The binder, a nanobody of 126 residues, covers a broad patch of its target where greasy strand residues lie beside threonines, with loops and acidic side chains among them. The target is a DUF1795 domain-containing protein from a Planctomycetaceae bacterium, and the chain shown may be only one domain of it. The structures and rankings described here were all computed; nothing was measured at the bench. Both chains are numbered sequentially from their first residue, so the nanobody numbers follow no antibody scheme.

Target sequence: MQRYKNHGIAFQYPEDWMLEEENNEGDTTITVTDGETSFWSLHLMRERPQVEEVIEEIETAFKGEYDEVDVERSIKQLARREAEAREISFVCLELVNTAFVRVFRTGRFTVMILCQATDHELEDARANFEAIADSLDVDLDGDILIS
Starting nanobody sequence: QVQLVESGGGLVQPGGSLRLSCAASGSISSLSVTGWYRQAPGKQRELVAHIFRSGLALYADSVKGRFTISRDNAKNTVYLQMNSLKPEDTAVYYCNEAGYPDVVIYGPRNEDYYSWGQGTQVTVSS

Folding the sequences together gives this model.
Amino acid sequence: MQRYKNHGIAFQYPEDWMLEEENNEGDTTITVTDGETSFWSLHLMRERPQVEEVIEEIETAFKGEYDEVDVERSIKQLARREAEAREISFVCLELVNTAFVRVFRTGRFTVMILCQATDHELEDARANFEAIADSLDVDLDGDILIS
Amino acid sequence: QVQLVESGGGLVQPGGSLRLSCAASGSISSLSVTGWYRQAPGKQRELVAHIFRSGLALYADSVKGRFTISRDNAKNTVYLQMNSLKPEDTAVYYCNEAGYPDVVIYGPRNEDYYSWGQGTQVTVSS
Repeated sequence: MQRYKNHGIAFQYPEDWMLEEENNEGDTTITVTDGETSFWSLHLMRERPQVEEVIEEIETAFKGEYDEVDVERSIKQLARREAEAREISFVCLELVNTAFVRVFRTGRFTVMILCQATDHELEDARANFEAIADSLDVDLDGDILIS
Repeated sequence: QVQLVESGGGLVQPGGSLRLSCAASGSISSLSVTGWYRQAPGKQRELVAHIFRSGLALYADSVKGRFTISRDNAKNTVYLQMNSLKPEDTAVYYCNEAGYPDVVIYGPRNEDYYSWGQGTQVTVSS
């Protein structure tokens, strides 16, 4: 496992995965990819939108962009807290995909995890996504500033 | 930012072959998708093939079995080998590239996340 630590978050990801970071107007996106068709991304939103607002925006975007979208709702544990979760099935560039969305809010950011895998990678990718998520740590100061 | 340059177009007889190249430079995503598109005079631009950095390739039905998309990651170049060419393959061929996470998040039809080449002409005539 390799380690990322910056912007008040830390996580580990597989040795043969590649990491890219993008910063735009104070928002940060960190993406790790397996070199095939799977990726895991973390989005830090500085303006701290409400969790429900982020969820609605992502569901609306998927339904607007893709012809058939199936959404399953749940609550998942992430970084020692509950996160709103969605499992989204869709077709992109003729590949069948499953996306996993998890959203929670901290004192510093609203955090969205967006990861996805194609059907043929899903079993292995799910295990990797879970390992990355289990390693996710968020700066404790951000957790205690606002409730 | 990615810059793309197509080459390899030309005039060829029906049944002949050509190999197109799409050379990329700049900041290339580790999970990229490169596509070849074509536009004949008076027609809409249409997909020909996609290839991922991994080599996973997908083809339009009209070219399956005749065209092969491939890549050389050391040269950051994607190739389109076109065999058994027909007059209806006559078009300007364009390549494009995007990071696949952006394609998923913002949609495959959102061209803001793609870089496009200038195109190369392919003419199939006797």

On the target, F39, F90, C92, L95 and L114 supply much of the greasy surface. E20, E36 and E65 bring negative charge, and the loop from D34 to S38 adds polar backbone. In the starting model, the nanobody met this patch with all three of its variable loops. In CDR1, S30 hydrogen-bonded to target E20 and T33 while L31 packed on T33, T37 and F39. In CDR2, F52 packed on T37 and L95, and L56 and L58 also met L95. In CDR3, V104 packed on F39, F90 and Q116, I105 met L114, and R109 hydrogen-bonded to E65.

Round 1: S29R + V104I

This pair of substitutions, one in CDR1 and one in CDR3, ranked higher than the start, and both were carried forward. S29 had only grazed target E20; R29 formed a salt bridge with it. I104 kept V104's packing on F39, F90 and Q116 and its backbone hydrogen bond to Y66, and added contacts with F62 and C92. S30 lost its hydrogen bond to T33. Opposite charge at one site and a larger greasy side chain at the other plausibly helped, though the two were not separated.

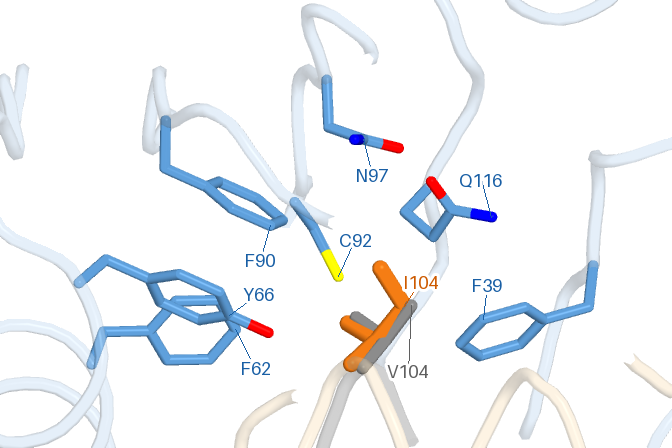
V104I in CDR3, with the old side chain gray, the new one orange and target residues, including F39, F62, F90 and C92, in blue. Here and below, any dashes link polar atoms that lie close in one sampled model; some don't hold up in repeat predictions, and the text doesn't count them.

Round 2: F52L + P101V

Together these CDR2 and CDR3 substitutions ranked far lower, so the current lead stood. F52 had packed on target T37 and L95; L52 kept only T37. V101 still met F39, as P101 had. Nearby, L58 exchanged L95 for L93, L31 let go of T37, and Y100 gained F39. Leucine lacks phenylalanine's aromatic ring, which may explain the weaker hold on L95, but the share owed to P101V is unknown.

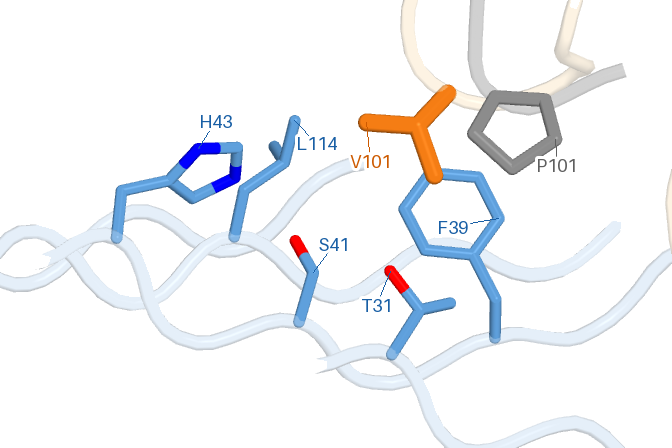
P101V in CDR3, shown near target residues T31, F39, H43 and L114.

Round 3: L31R + I105V

This CDR1 and CDR3 pair ranked far lower and was dropped. In the current lead, L31 packed on target T33, E36, T37 and F39, while I105 packed on L114. The model of the variant did not settle into a trustworthy arrangement, so its new contacts cannot be read. A charged arginine in place of a greasy leucine probably suited F39 poorly, despite E36 nearby; valine's smaller bulk at 105 may also have mattered.

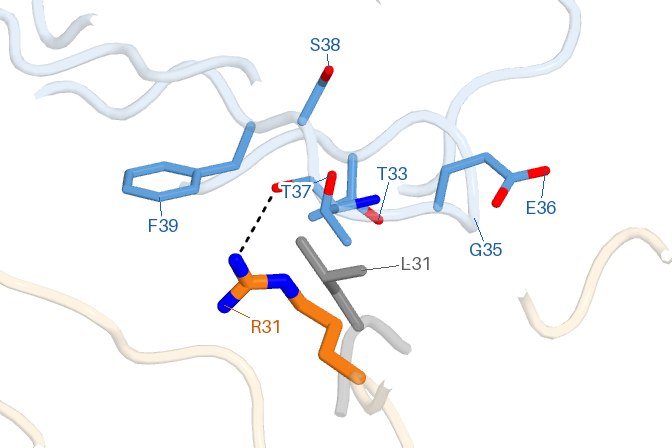
L31R in CDR1, shown near target residues T33, E36, T37 and F39.

Round 4: S30P + G107P

With a proline placed in CDR1 and another in CDR3, the variant ranked far lower, and neither was kept. S30 had packed on target M18 and hydrogen-bonded to E20 through both its side chain and its backbone. G107 had only brushed E65 and Y66. No reliable placement emerged for the variant. Proline has no hydroxyl to replace serine's side-chain bond to E20, a likely part of the cost, but the effect of G107P cannot be separated from it.

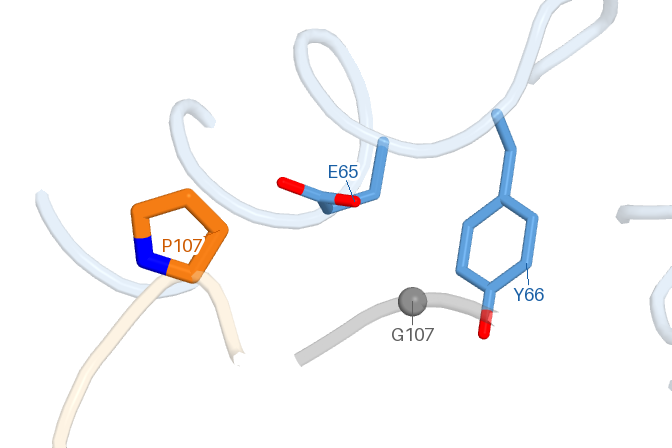
G107P in CDR3, laid onto the earlier design's pose, with target residues E65 and Y66.

Round 5: I105L

This single CDR3 substitution ranked higher and became part of the current lead. I105 had packed on target L114, and L105 did the same. Both side chains are greasy and equal in size, differing only in where they branch. The listed contacts therefore do not explain the gain, although it can be credited to this position because nothing else changed.

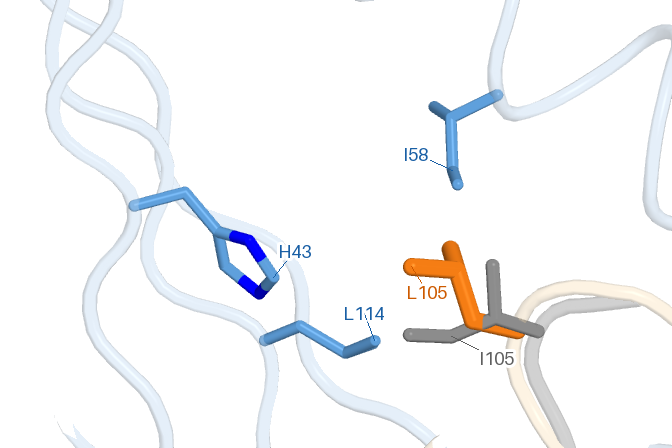
I105L in CDR3, shown near target residues H43, I58 and L114.

Round 6: S54R + L58I

Both substitutions lay in CDR2, and the pair ranked higher and was carried forward. S54 had packed on target E36 alone. R54 kept that contact, added G35, and placed a side-chain hydrogen bond on the backbone of D34. I58 packed on L95 just as L58 had. The longer, positively charged arginine probably suited this acidic loop, but the trial does not show what L58I contributed.

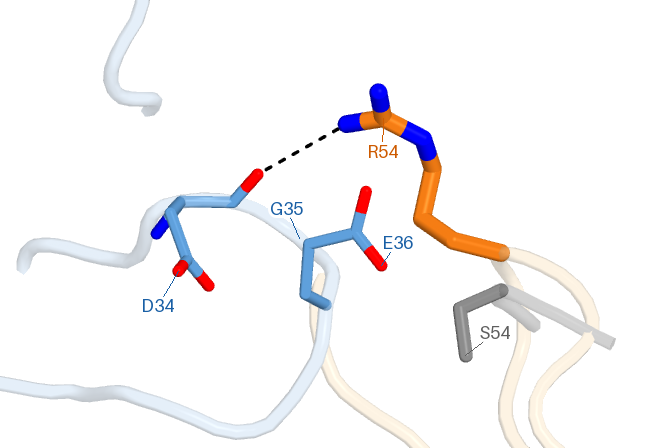
S54R in CDR2, shown near target residues D34, G35 and E36.

Round 7: R54K + I104L

This CDR2 and CDR3 pair ranked far lower, leaving the current lead unchanged. K54 still hydrogen-bonded to the backbone of target D34, added bonds to D16 and G35, and lost E36. L104 kept F39 but gave up its packing on F62, F90, C92 and Q116; its backbone bonded to Y66 and Q116. The whole pose moved, and R29 lost its salt bridge with E20. The lost greasy contacts at 104 may account for much of the drop, though the shifted pose blurs the cause.

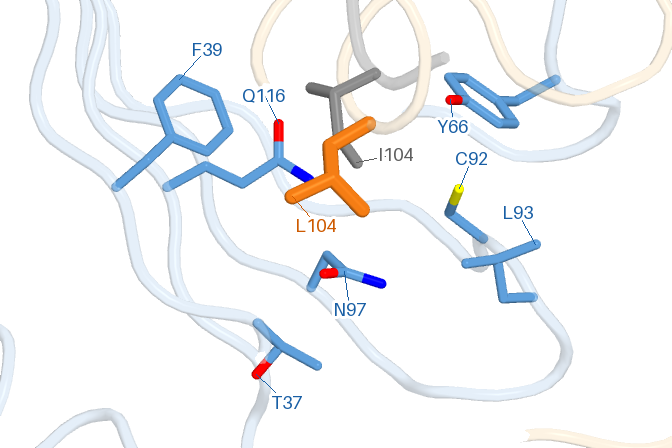
I104L in CDR3, shown near target residues F39, Y66, C92 and Q116.

Round 8: R29K + Y100E

The combination, in CDR1 and CDR3, ranked far lower and was not kept. R29 had held a salt bridge with target E20, while Y100 had packed on T37 and L93 and hydrogen-bonded to N97. The variant gave no dependable pose. Lysine retains the positive charge at 29, whereas glutamate replaces an aromatic ring with a negative charge at 100. That second change looks the more disruptive, but this is an inference, as the two were made together.

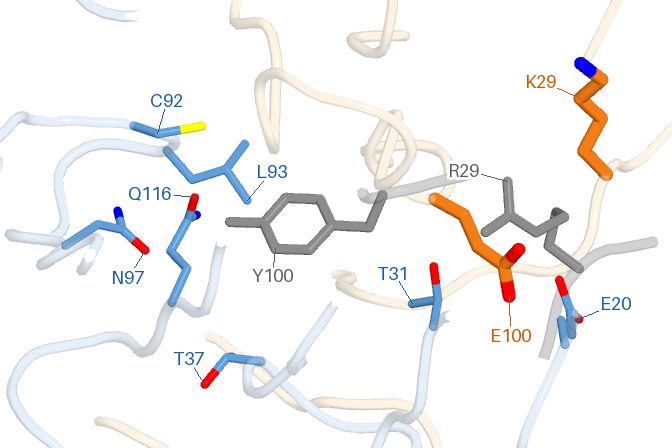
R29K in CDR1 and Y100E in CDR3, shown near target residues E20, T37, L93 and N97.

Round 9: Y106F + G107M

These neighboring CDR3 substitutions ranked far lower, and the lead carried on without them. Before the change, Y106 had lightly touched target E65, and G107 had made slight contact with E65 and Y66. Where the new side chains would sit could not be modelled with confidence. Methionine adds considerable bulk where glycine had no side chain, a possible source of trouble, but the loss of tyrosine's hydroxyl at 106 came with it.

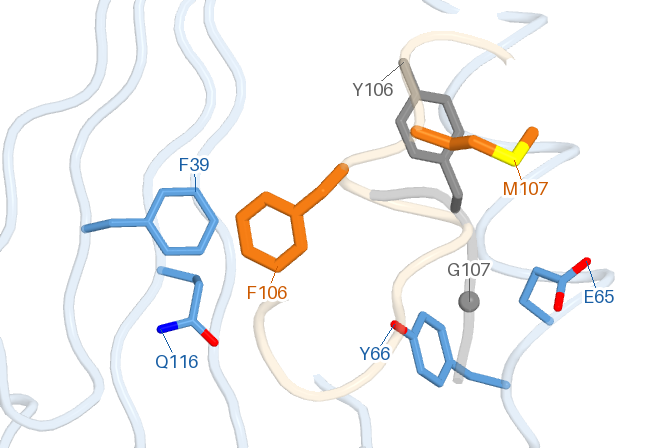
Y106F and G107M in CDR3, laid onto the earlier design's pose, with target residues F39, E65, Y66 and Q116.

Round 10: F52S + Y100R

This pair, in CDR2 and CDR3, ranked far lower and was set aside. F52 had packed on target T37 and L95; Y100 had packed on T37 and L93 and hydrogen-bonded to N97. The variant's interface could not be placed reliably. Two aromatic side chains were lost at once, one to a small polar residue and the other to a charged one, which probably suited the greasy L93 and L95 badly.

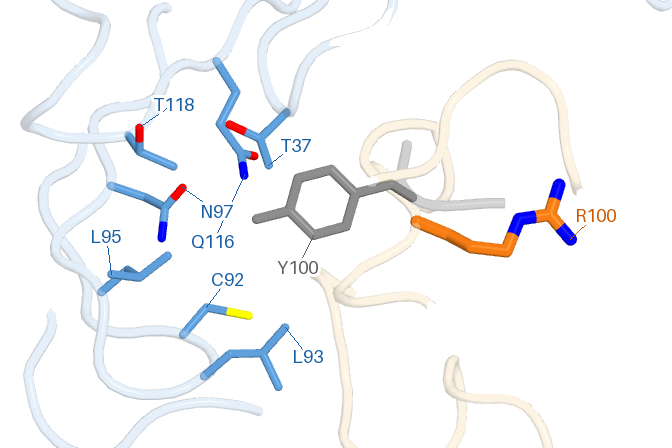
Y100R in CDR3, shown near target residues T37, L93, L95 and N97.

Round 11: F52Y

Made alone in CDR2, this substitution ranked far lower, so F52 remained. Y52 still packed on target T37 but lost L95. Elsewhere, R29 lost its salt bridge with E20, L31 lost T37 and L56 lost L95, while Y100 gained F39 and L105 gained I58. The aromatic ring was still present, so the added polar hydroxyl may be what fitted poorly beside L95.

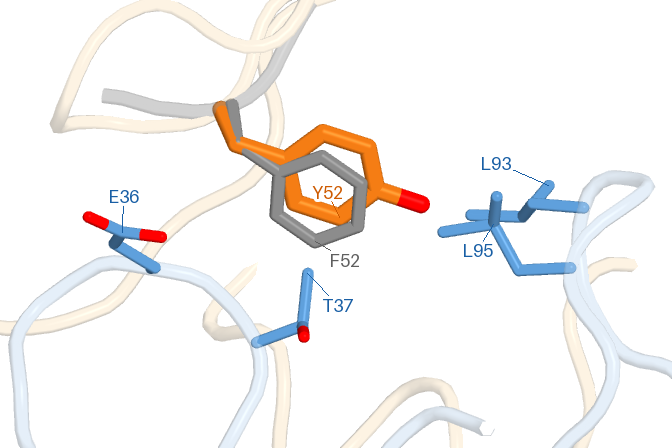
F52Y in CDR2, shown near target residues E36, T37, L93 and L95.

Round 12: L56Y + G99N

The pair, in CDR2 and CDR3, ranked higher, and both substitutions entered the current lead. L56 had packed on target L95; Y56 instead packed on T37 and H120. Neither G99 nor N99 made a steady contact with the target. F52 gained E36, and Y100 lost T37 but kept L93 and N97. Tyrosine's larger aromatic side chain may have helped by reaching H120, but any contribution from N99 remains open.

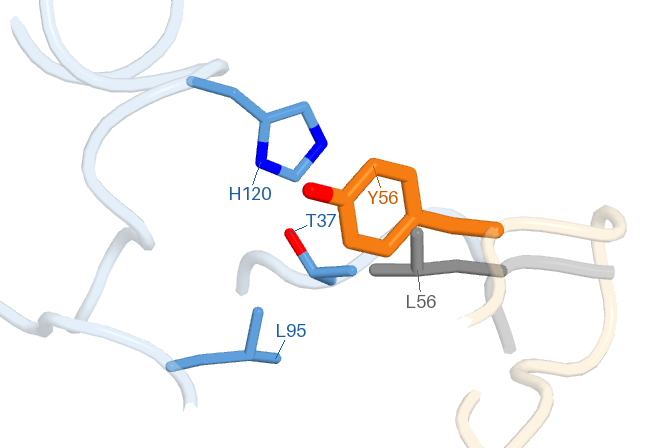
L56Y in CDR2, shown near target residues T37, L95 and H120.

Round 13: R54S + Y56R

Both in CDR2, these substitutions ranked far lower and were not retained. S54 kept its packing on target E36 but lost G35 and the hydrogen bonds to D34 and G35. R56 exchanged T37 and H120 for packing on L95 and a hydrogen bond to T118. F52 also lost E36, while Y100 regained T37. Serine is too short to replace arginine's reach, a likely part of the loss; the new bond at 56 did not make up for the combined change.

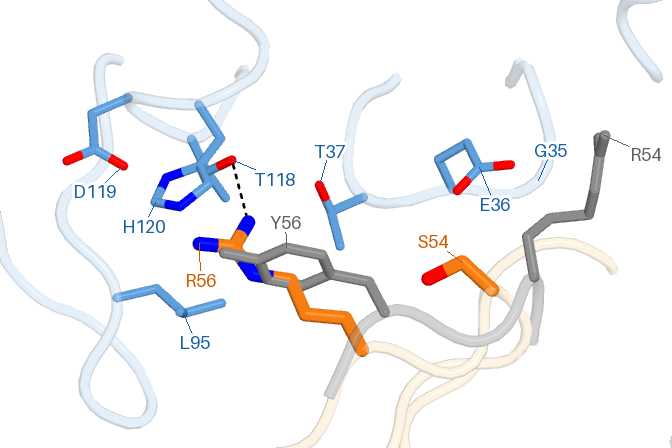
R54S and Y56R in CDR2, shown near target residues G35, E36, T37, T118 and H120.

Round 14: L31F + Y106F

This CDR1 and CDR3 pair ranked far lower, and the lead was unchanged. L31 had packed on target T33, G35, T37 and F39. F31 kept T33 but otherwise moved to M18, E20 and T31. F106 brushed E65 much as Y106 had. Y100 gained T37 but lost its hydrogen bond to N97. Phenylalanine is greasy yet bulkier than leucine, so size may be the problem at 31, with the effect of Y106F unresolved.

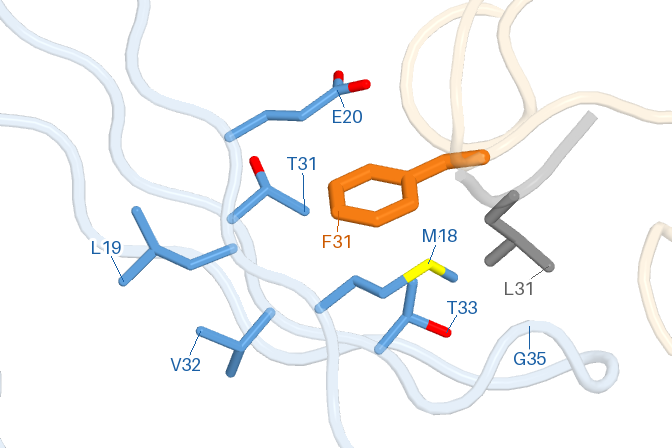
L31F in CDR1, shown near target residues M18, E20, T31, T33 and G35.

Round 15: D112E

This lone CDR3 substitution ranked level with the current lead and was not carried forward. Neither D112 nor E112 made a steady contact with the target. The two side chains share a negative charge and differ slightly in length, so a neutral result fits a position away from the interface.

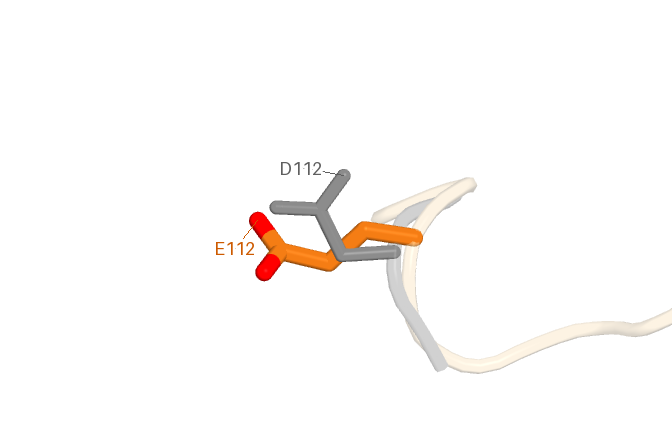
D112E in CDR3, with no target residue close enough to be drawn.

Round 16: Y100L + Y114F

Two tyrosines near the end of the binder were replaced here, and the variant ranked far lower and was discarded. Y100 had packed on target L93 and hydrogen-bonded to N97; L100 packed on T37 and F39 instead. Y114 had barely met L93, and F114 made no steady contact. L31 lost T37, and P108 lost L93. Leucine has neither tyrosine's ring nor its hydroxyl, a plausible reason for the drop, though Y114F was present too.

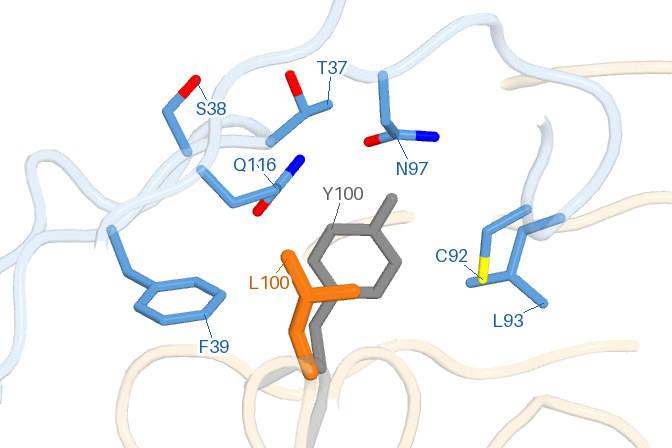
Y100L in CDR3, shown near target residues T37, F39, L93 and N97.

Round 17: L105A + Y106L

These adjacent CDR3 substitutions ranked far lower, and neither was adopted. L105 had packed on target L114, which A105 scarcely reached. L106 touched E65 as lightly as Y106 had. R109 also lost its hydrogen bond to the backbone of E65. Alanine's small side chain probably left L114 poorly covered, but the part played by Y106L cannot be separated.

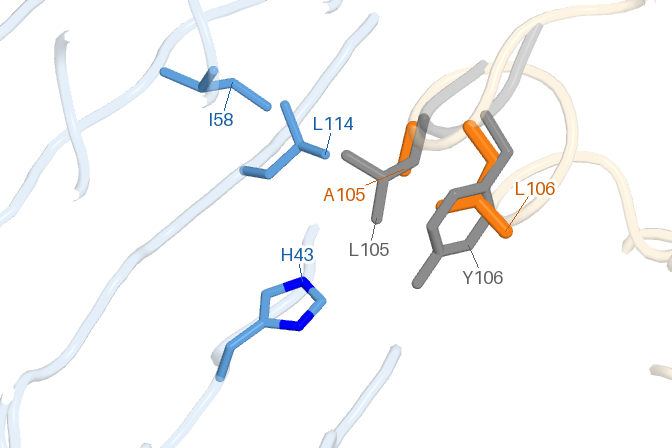
L105A and Y106L in CDR3, shown near target residues H43, I58 and L114.

The best design overall was the one reached in round 12. It carries S29R, V104I, I105L, S54R, L58I, L56Y and G99N, and it ranked far higher than the start, with a confidently modelled interface.

Best design sequence: QVQLVESGGGLVQPGGSLRLSCAASGSIRSLSVTGWYRQAPGKQRELVAHIFRRGYAIYADSVKGRFTISRDNAKNTVYLQMNSLKPEDTAVYYCNEANYPDVILYGPRNEDYYSWGQGTQVTVSS

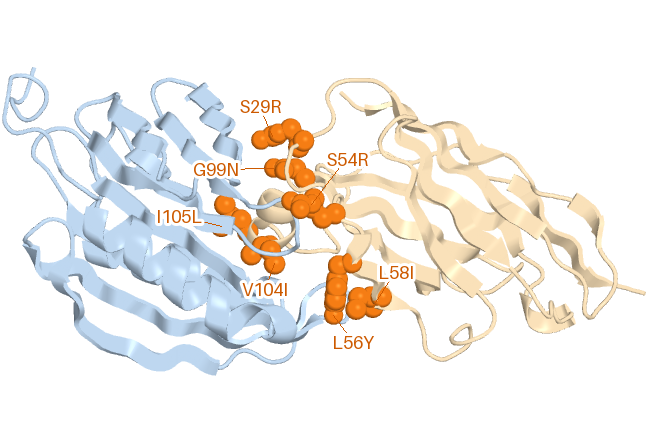
The whole final complex, with the target pale blue, the binder pale orange and the side chains that differ from the start shown as orange spheres.

What this target wants from a binder

The predictions favor a greasy, well-filled center with polar and charged contacts around it. The clearest lesson is at 52. Phenylalanine packs on target T37 and L95, and even tyrosine, made alone, ranked far lower; leucine and serine did no better in pairs. Position 105 favors leucine against L114, since its gain over isoleucine was isolated. Valine and alanine appeared there only in losing pairs, so caution about smaller side chains is reasonable but less certain.

At 104, isoleucine is favored for its broad packing on F39, F62, F90, C92 and Q116. At 31, leucine is the safer choice, as arginine and phenylalanine both accompanied large drops. Tyrosine at 100 combines packing on L93 with a hydrogen bond to N97, and glutamate, arginine and leucine all fell far behind in pairs.

Arginine suits the acidic surroundings at 29, beside E20 and E22, and at 54, beside D34 and E36. Serine at 30 is worth keeping for its bonds to E20. Tyrosine at 56 looks favorable against T37 and H120, though its gain came with G99N. Changes at 106 and 107 are best approached warily: every one tried ranked far lower, but always with a partner. Position 112, which makes no steady contact, appears tolerant of a like-charged swap.